The binder covered a surface of bacterial chloramphenicol acetyltransferase that ran from a strand at the start of the target sequence to a helical patch of aromatic and aliphatic side chains, with charged residues along its borders. All structures and changes in binding described here were computed from predicted interfaces, and none was measured.

Target sequence: MPVEIGKTDPSILPGVHIGDGAIIGANSVVGKSIAPYAVAVGNPCREIRKRFDEETISRLLEIRWWDWEEERVFDNLLALSGGRLNDLK

Starting binder, a 91-residue miniprotein: QSFRERLEEEARRTARLLGRPYPFVVEEEAADGPEIDEDSPEVRKAMLKAFAAALSAWLSYAKRGERPSSIVVAVRDEDGELILRMRFRLQ

Modelled complex:
Amino acid sequence: MPVEIGKTDPSILPGVHIGDGAIIGANSVVGKSIAPYAVAVGNPCREIRKRFDEETISRLLEIRWWDWEEERVFDNLLALSGGRLNDLK
Amino acid sequence: QSFRERLEEEARRTARLLGRPYPFVVEEEAADGPEIDEDSPEVRKAMLKAFAAALSAWLSYAKRGERPSSIVVAVRDEDGELILRMRFRLQ
């Protein structure tokens, strides 16, 4: 689930995979795959940080909340958005 | 209540729970994105993913004292094809 910030879409080259939960900066040129939950910007696009600590990212990838039923996601929106996995219902 | 209206209600609820001002308006500005069909289960899932990502990004930027003018979320399938693009304008 790539996220783009700003008004202009990034350019993503063919064959590049954007990991679940990654944030790609506006006007970035993505020439190589981006790790899950990475924040990546620039031309060439490079990871500048992760959204959450490694443990939290691993747990988010294990629970695969993007596959949950709609109502379950709504009920947990704050916890999912903030990476507060101990608050999940 | 439309699915979009429900998303905005949850954004306001989230802001209240965090003790922060309501951060953004959900907009349907899809520059090059496909037409959004709220009755499609695939599209509803994508909209929910986009909304969760926008909230998460906003929280991350707020913690760093940063304030982008908007957050645009593109949701793509496994092949990289665009499912939708949503703009969240920050107030």

The binder's first helix lay against target F74 and L78, its second helix crossed target W65, L77 and S81, and its second strand paired with the target backbone at E4. A script chose the swaps, all in the binder. Each variant was made from, and compared with, the best design up to that point, termed the parent.

The first variant combined E10F and L48Y. In the first helix, E10 had rested on target F74, and in the second, L48 had met target E70, V73 and F74. When modeled, the pair appeared to leave binding unaffected and was not kept. F10 still touched target F74, while Y48 reached only target E70 and V73. Binder R13 gained contacts as F3 and R6 lost some, possibly an even trade.

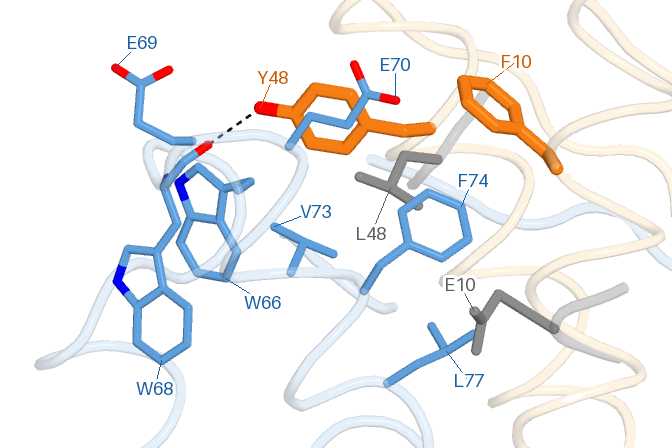
L48Y and E10F near target E70, V73 and F74, with old side chains in gray, new ones in orange and target residues in blue. These views use one predicted model apiece and draw its polar contacts as dashes; some don't hold up in repeat predictions, and the text doesn't count them.

E10A shortened the same glutamate beside target F74. Modeling suggested that the binder retained its affinity, and the parent stood. Alanine still reached the ring, so the carboxylate probably contributed little.

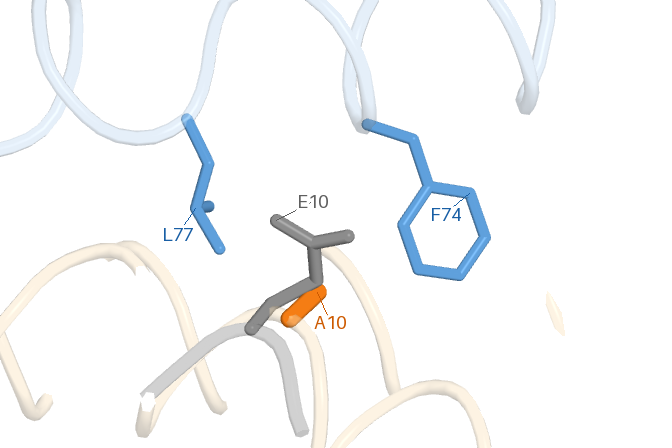
E10A beside target F74 and L77.

Y22F altered a loop residue with no lasting target contact, while L59P and Y61L replaced second-helix residues lying on target S81 and I5, respectively. The predicted effect on binding was neutral, and the swaps were dropped. F22 and P59 had no steady partner, and L61 only grazed target I5. New backbone hydrogen bonds from binder A74 and R76 to target E4 and P2 may have offset the lost packing.

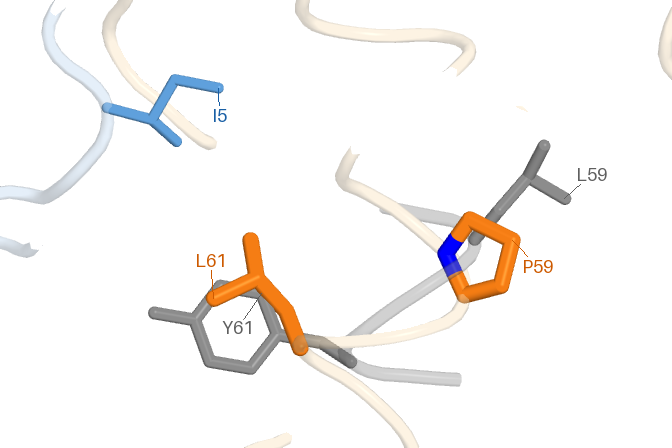
Y61L and L59P with target I5, the old binder superimposed on the new pose.

A52D changed a second-helix alanine that sat against target W65 and made a backbone hydrogen bond to target S81. In the model, the swap appeared to boost binding, and this variant became the parent. D52 kept those contacts and added a salt bridge to target R51 and a further hydrogen bond to target S81. A short acid probably suited these polar neighbors, although the pose also shifted, bringing binder K45 to target D67 and binder A53 to target I23.

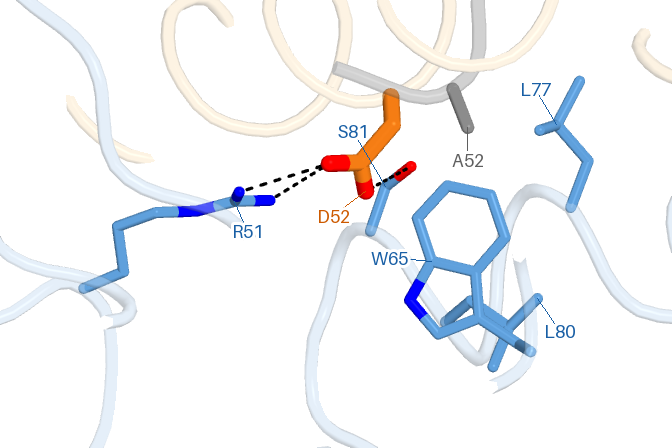
A52D among target R51, W65 and S81.

L59P was then made alone, at a leucine that now only brushed target S81 and G82. As modeled, it appeared to leave binding unchanged and was not retained. P59 made no stable contact. Proline usually disturbs a helix, but this peripheral site seemed to tolerate it.

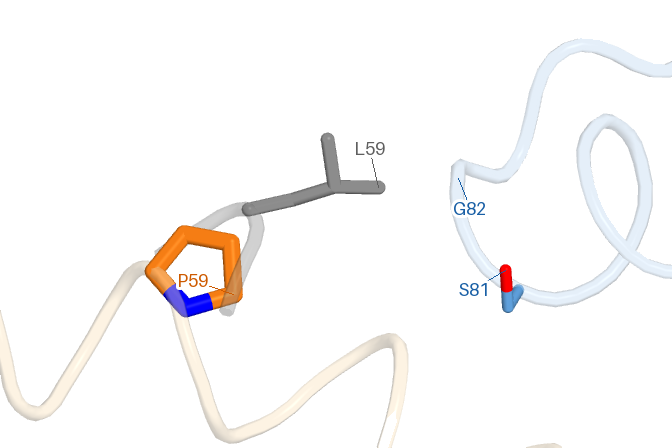
L59P near target S81 and G82.

T14I, S60E and V72P came together. First-helix T14 had touched target L78, second-helix S60 had skimmed target R49, and strand residue V72 had lain against target G6 and K7, with a backbone hydrogen bond to the glycine. Modeling suggested that the binder gained affinity, and all three were carried forward. I14 and P72 kept the earlier contacts, E60 had no steady partner, and binder R6 gained a salt bridge to target E70. Isoleucine may have suited the nonpolar patch, or proline may have stiffened the strand, but no swap was isolated.

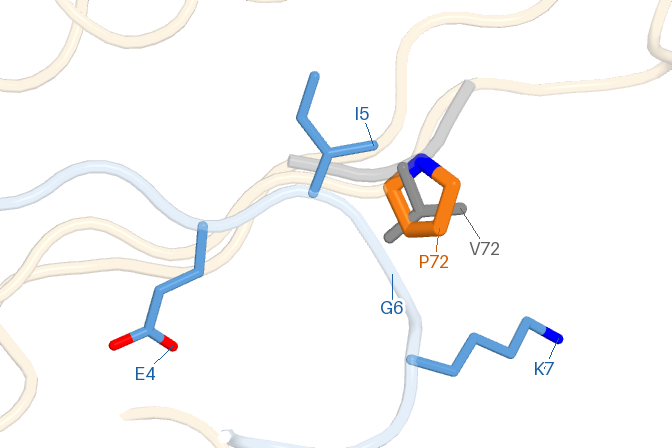
V72P alongside target E4, I5, G6 and K7.

R44H replaced a second-helix arginine salt-bridged to target E70, and A74S a strand alanine that touched target E4 and paired with its backbone. Judged against the parent, the computed effect was neutral, and neither was kept. H44 packed against and hydrogen-bonded to target E70, while S74 preserved the pairing, so each apparently stood in for its predecessor.

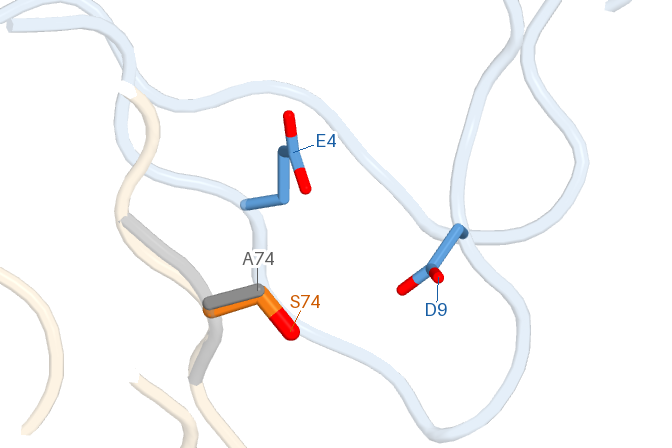
A74S near target E4 and D9.

E10A was next paired with A57L. Binder E10 had been touching target F74 and L77, whereas second-helix A57 had scarcely reached target I5. In the prediction, the pair appeared to boost binding, and both entered the parent. A10 kept only target F74, L57 packed against target I5 and I23, and binder E60 formed a salt bridge with target R49. Because E10A had been neutral in an earlier parent, better nonpolar filling by L57 was the likelier cause, though A57L was not tested alone.

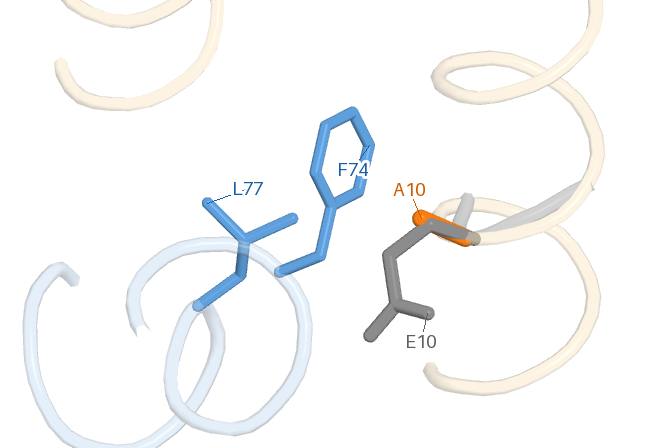
E10A with target F74 and L77.

D52Y replaced the aspartate that engaged target R51, W65 and S81. The modeled swap appeared to impair binding severely and was rejected. Y52 packed against target Y37, W65, L80 and S81 and hydrogen-bonded to target Y37, but the salt bridge to target R51 was gone. The extra packing apparently could not make up for the missing charge pair.

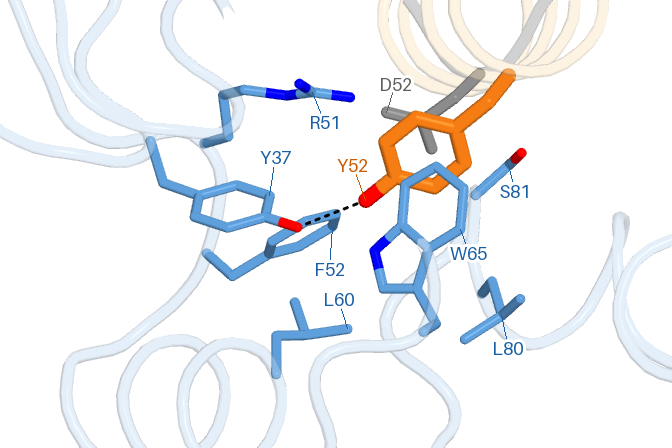
D52Y among target Y37, R51, W65, L80 and S81.

V43I enlarged a second-helix residue with no persistent target contact. Modeling suggested that affinity was retained, and the parent was unchanged. I43 likewise found no partner, which probably explained the result.

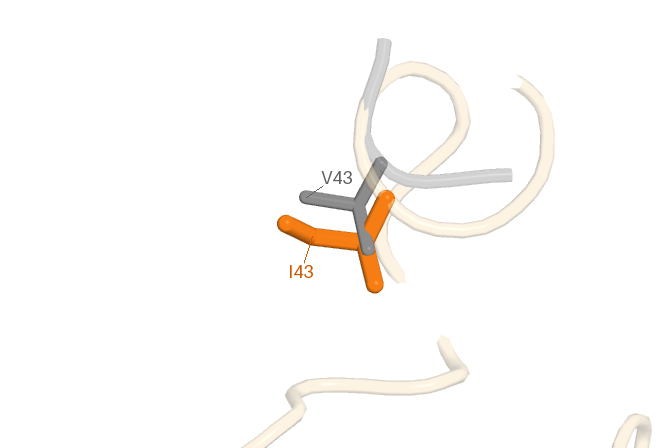
V43I, with no target residue close enough to be drawn.

E8Q changed a first-helix residue that made no steady contact, and A74G removed the side chain from the strand residue paired with target E4. The predicted effect was an improvement, and both swaps were kept. Q8 remained without a partner, and G74 held the same backbone bond. Elsewhere, binder L17 met target L78, binder E78 hydrogen-bonded to the backbone of target M1, and binder K49 lost a salt bridge to target D20. Contacts at the swapped sites did not explain the gain.

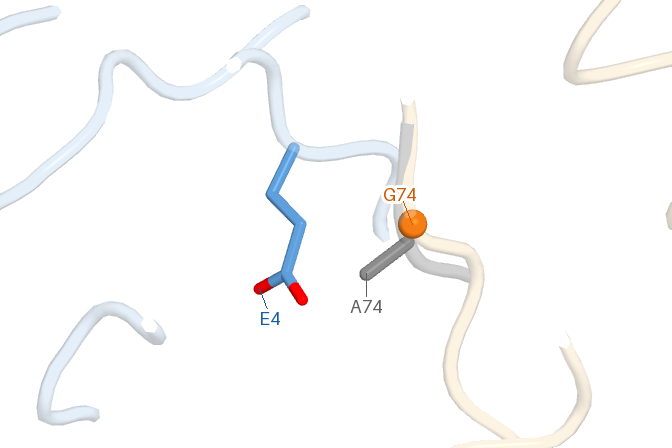
A74G opposite target E4.

L59M and I83M replaced a second-helix residue on target L78 and a third-strand residue on target M1. By the calculation, they appeared to be neutral, and they were set aside. Both methionines kept those partners, and M59 also reached target S81, suggesting that another nonpolar side chain served equally well.

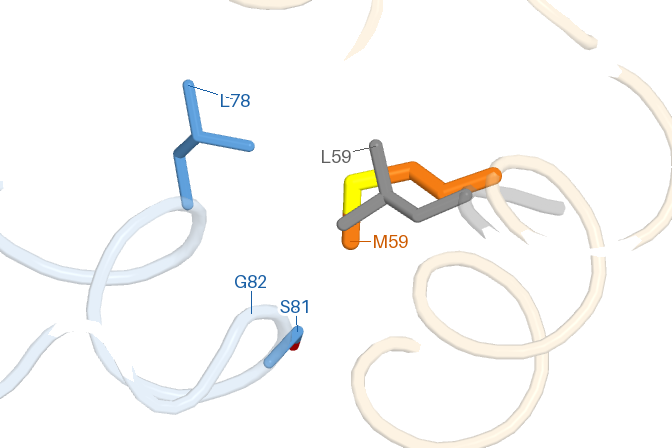
L59M near target L78, S81 and G82.

L7N replaced a first-helix leucine resting on target F74, and D52E lengthened the acid paired with target R51. Modeled together, they appeared to impair binding greatly and were discarded. N7 lost its hold on target F74, as did binder F3. E52 kept the salt bridge and the backbone bond to target S81, but not the additional hydrogen bond to that serine. Either a loosened first helix or the longer acid could have been responsible.

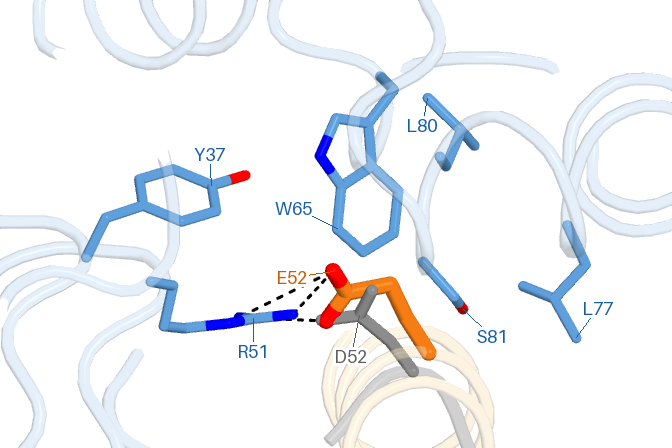
D52E among target R51, W65, L77 and S81.

A53W changed a second-helix alanine that lay against target I23. Modeling suggested that the binder lost affinity, so alanine stayed. W53 touched target I5 and I23, but binder L57 lost target I5, and binder L17 and E78 also lost contacts. The indole probably crowded a patch that L57 already occupied.

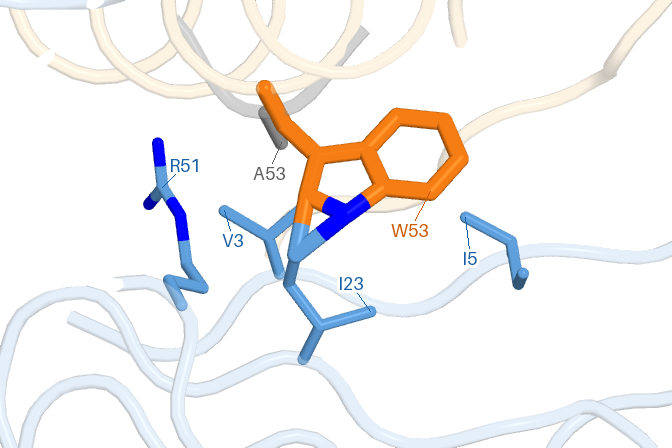
A53W near target V3, I5, I23 and R51.

K49Y replaced a second-helix lysine lying along target M1 and W66. Relative to the parent, the predicted effect was neutral, and the swap was not adopted. Y49 added packing with target V3 and W65 and a hydrogen bond to target D20, while binder E78 lost its bond to target M1. The broader contact brought no evident advantage.

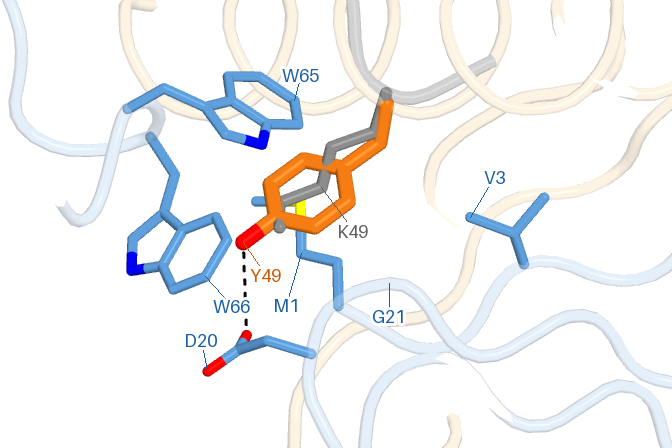
K49Y among target M1, V3, D20, W65 and W66.

F3I, L55I and L57F altered nonpolar residues in both helices. F3 had touched target E70 and F74, L55 target L78 and S81, and L57 target I5 and I23. In the model, the combination appeared to compromise binding and was dropped. I3 kept only target F74, I55 only target S81, and F57 both partners. Binder D52 and S56 each lost a hydrogen bond to target S81, suggesting that the reshaped side chains unsettled the second helix, though no single swap could be blamed.

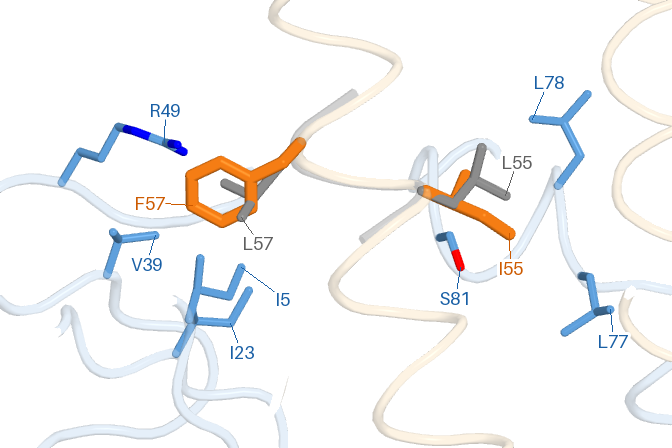
L57F and L55I with target I5, I23, L78 and S81.

D52N removed the charge facing target R51, and P72L and V75W changed strand residues that had met target G6 and K7, and target M1, respectively. As modeled, the set appeared to impair binding and was not kept. N52 hydrogen-bonded to target R51 and S81 without a salt bridge, L72 lost the backbone bond to target G6, and W75 had no stable contact. The lost charge and the weaker strand pairing were both plausible causes.

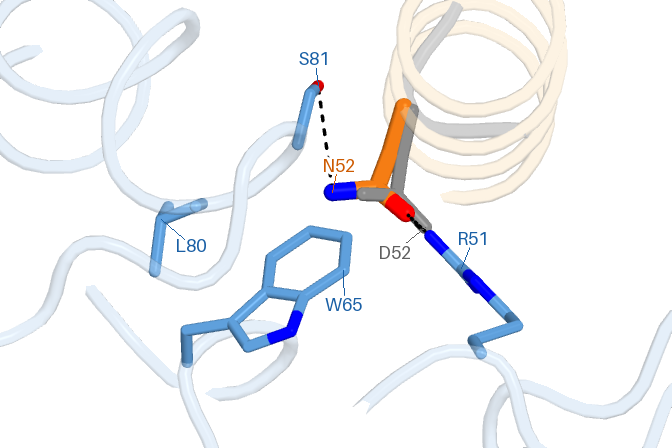
D52N among target R51, W65 and S81.

L18V shortened a first-helix leucine on target L78. Modeling suggested that the binder retained its affinity, and the parent stood. Valine still reached the same residue, so the smaller side chain apparently sufficed.

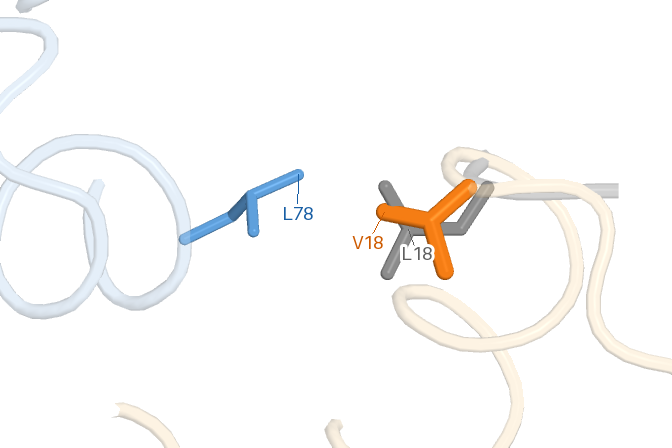
L18V beside target L78.

F3M, S56Y and V73K were combined. Binder F3 had touched target E70 and F74, second-helix S56 had hydrogen-bonded to target R51 and the target S81 backbone, and binder strand residue V73 had rested on target I5. The computed effect on binding was a reduction, and the swaps were rejected. M3 kept its partners. Y56 traded the serine's bonds for one to target R49 and packing on target I23, R51 and F52. K73 paired with the backbone of target E4 and touched target G6 and K7, but both it and binder I71 left target I5. Losing the serine's bonds or this nonpolar cover may have outweighed the new contacts.

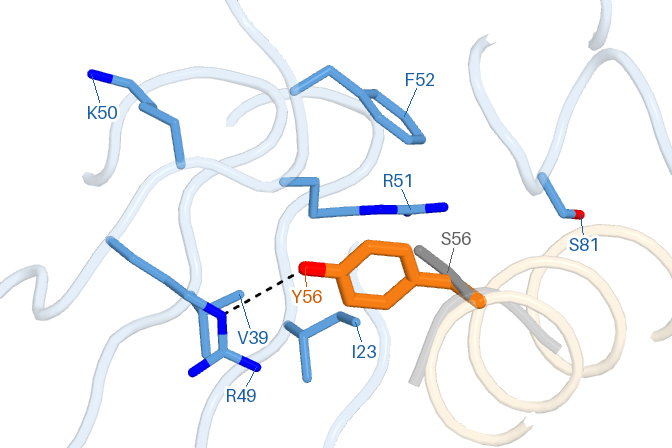
S56Y among target I23, R49, R51, F52 and S81.

The best design overall was the variant produced by E8Q and A74G, which also carried E10A, T14I, A52D, A57L, S60E and V72P. It was predicted to bind far better than the starting binder.

Final sequence: QSFRERLQEAARRIARLLGRPYPFVVEEEAADGPEIDEDSPEVRKAMLKAFDAALSLWLEYAKRGERPSSIPVGVRDEDGELILRMRFRLQ

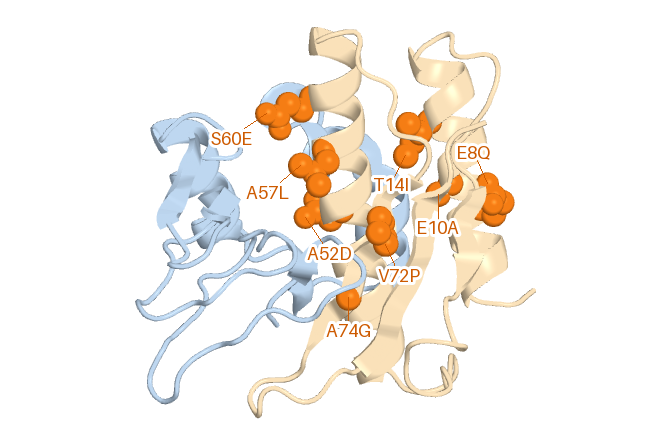
The whole final complex, with the target in pale blue, the binder in pale orange and side chains that differ from the start as orange spheres.

Against this target, the predictions favored a polar center flanked by nonpolar packing and a paired strand. The clearest preference was for aspartate at binder position 52, short and charged, engaging target R51 and S81, with binder S56 bonding to the same pair. On one side, a small residue at binder position 53 and leucine at 57 covered target I23 and I5. On the other, binder F3, L7, I14, L48, F51 and L55 covered target F74, L77 and L78, while binder R6 and R44 met the acidic rim around target E70. Binder P72, G74 and R76 paired with the backbone of target G6, E4 and P2, and binder R76 and R85 matched the charges of target E4 and D9.

Binder positions 10, 18, 43, 49 and 59 tolerated the swaps tried, and added contacts alone did not ensure better predicted binding. The predictions disfavored a bulky aromatic residue at binder position 52 or 53. With less certainty, because the swaps came in groups, they also disfavored lengthening or neutralizing binder D52, enlarging S56, reshaping L55 and L57, placing polar residues at 7 or 73, and disturbing the strand pairing.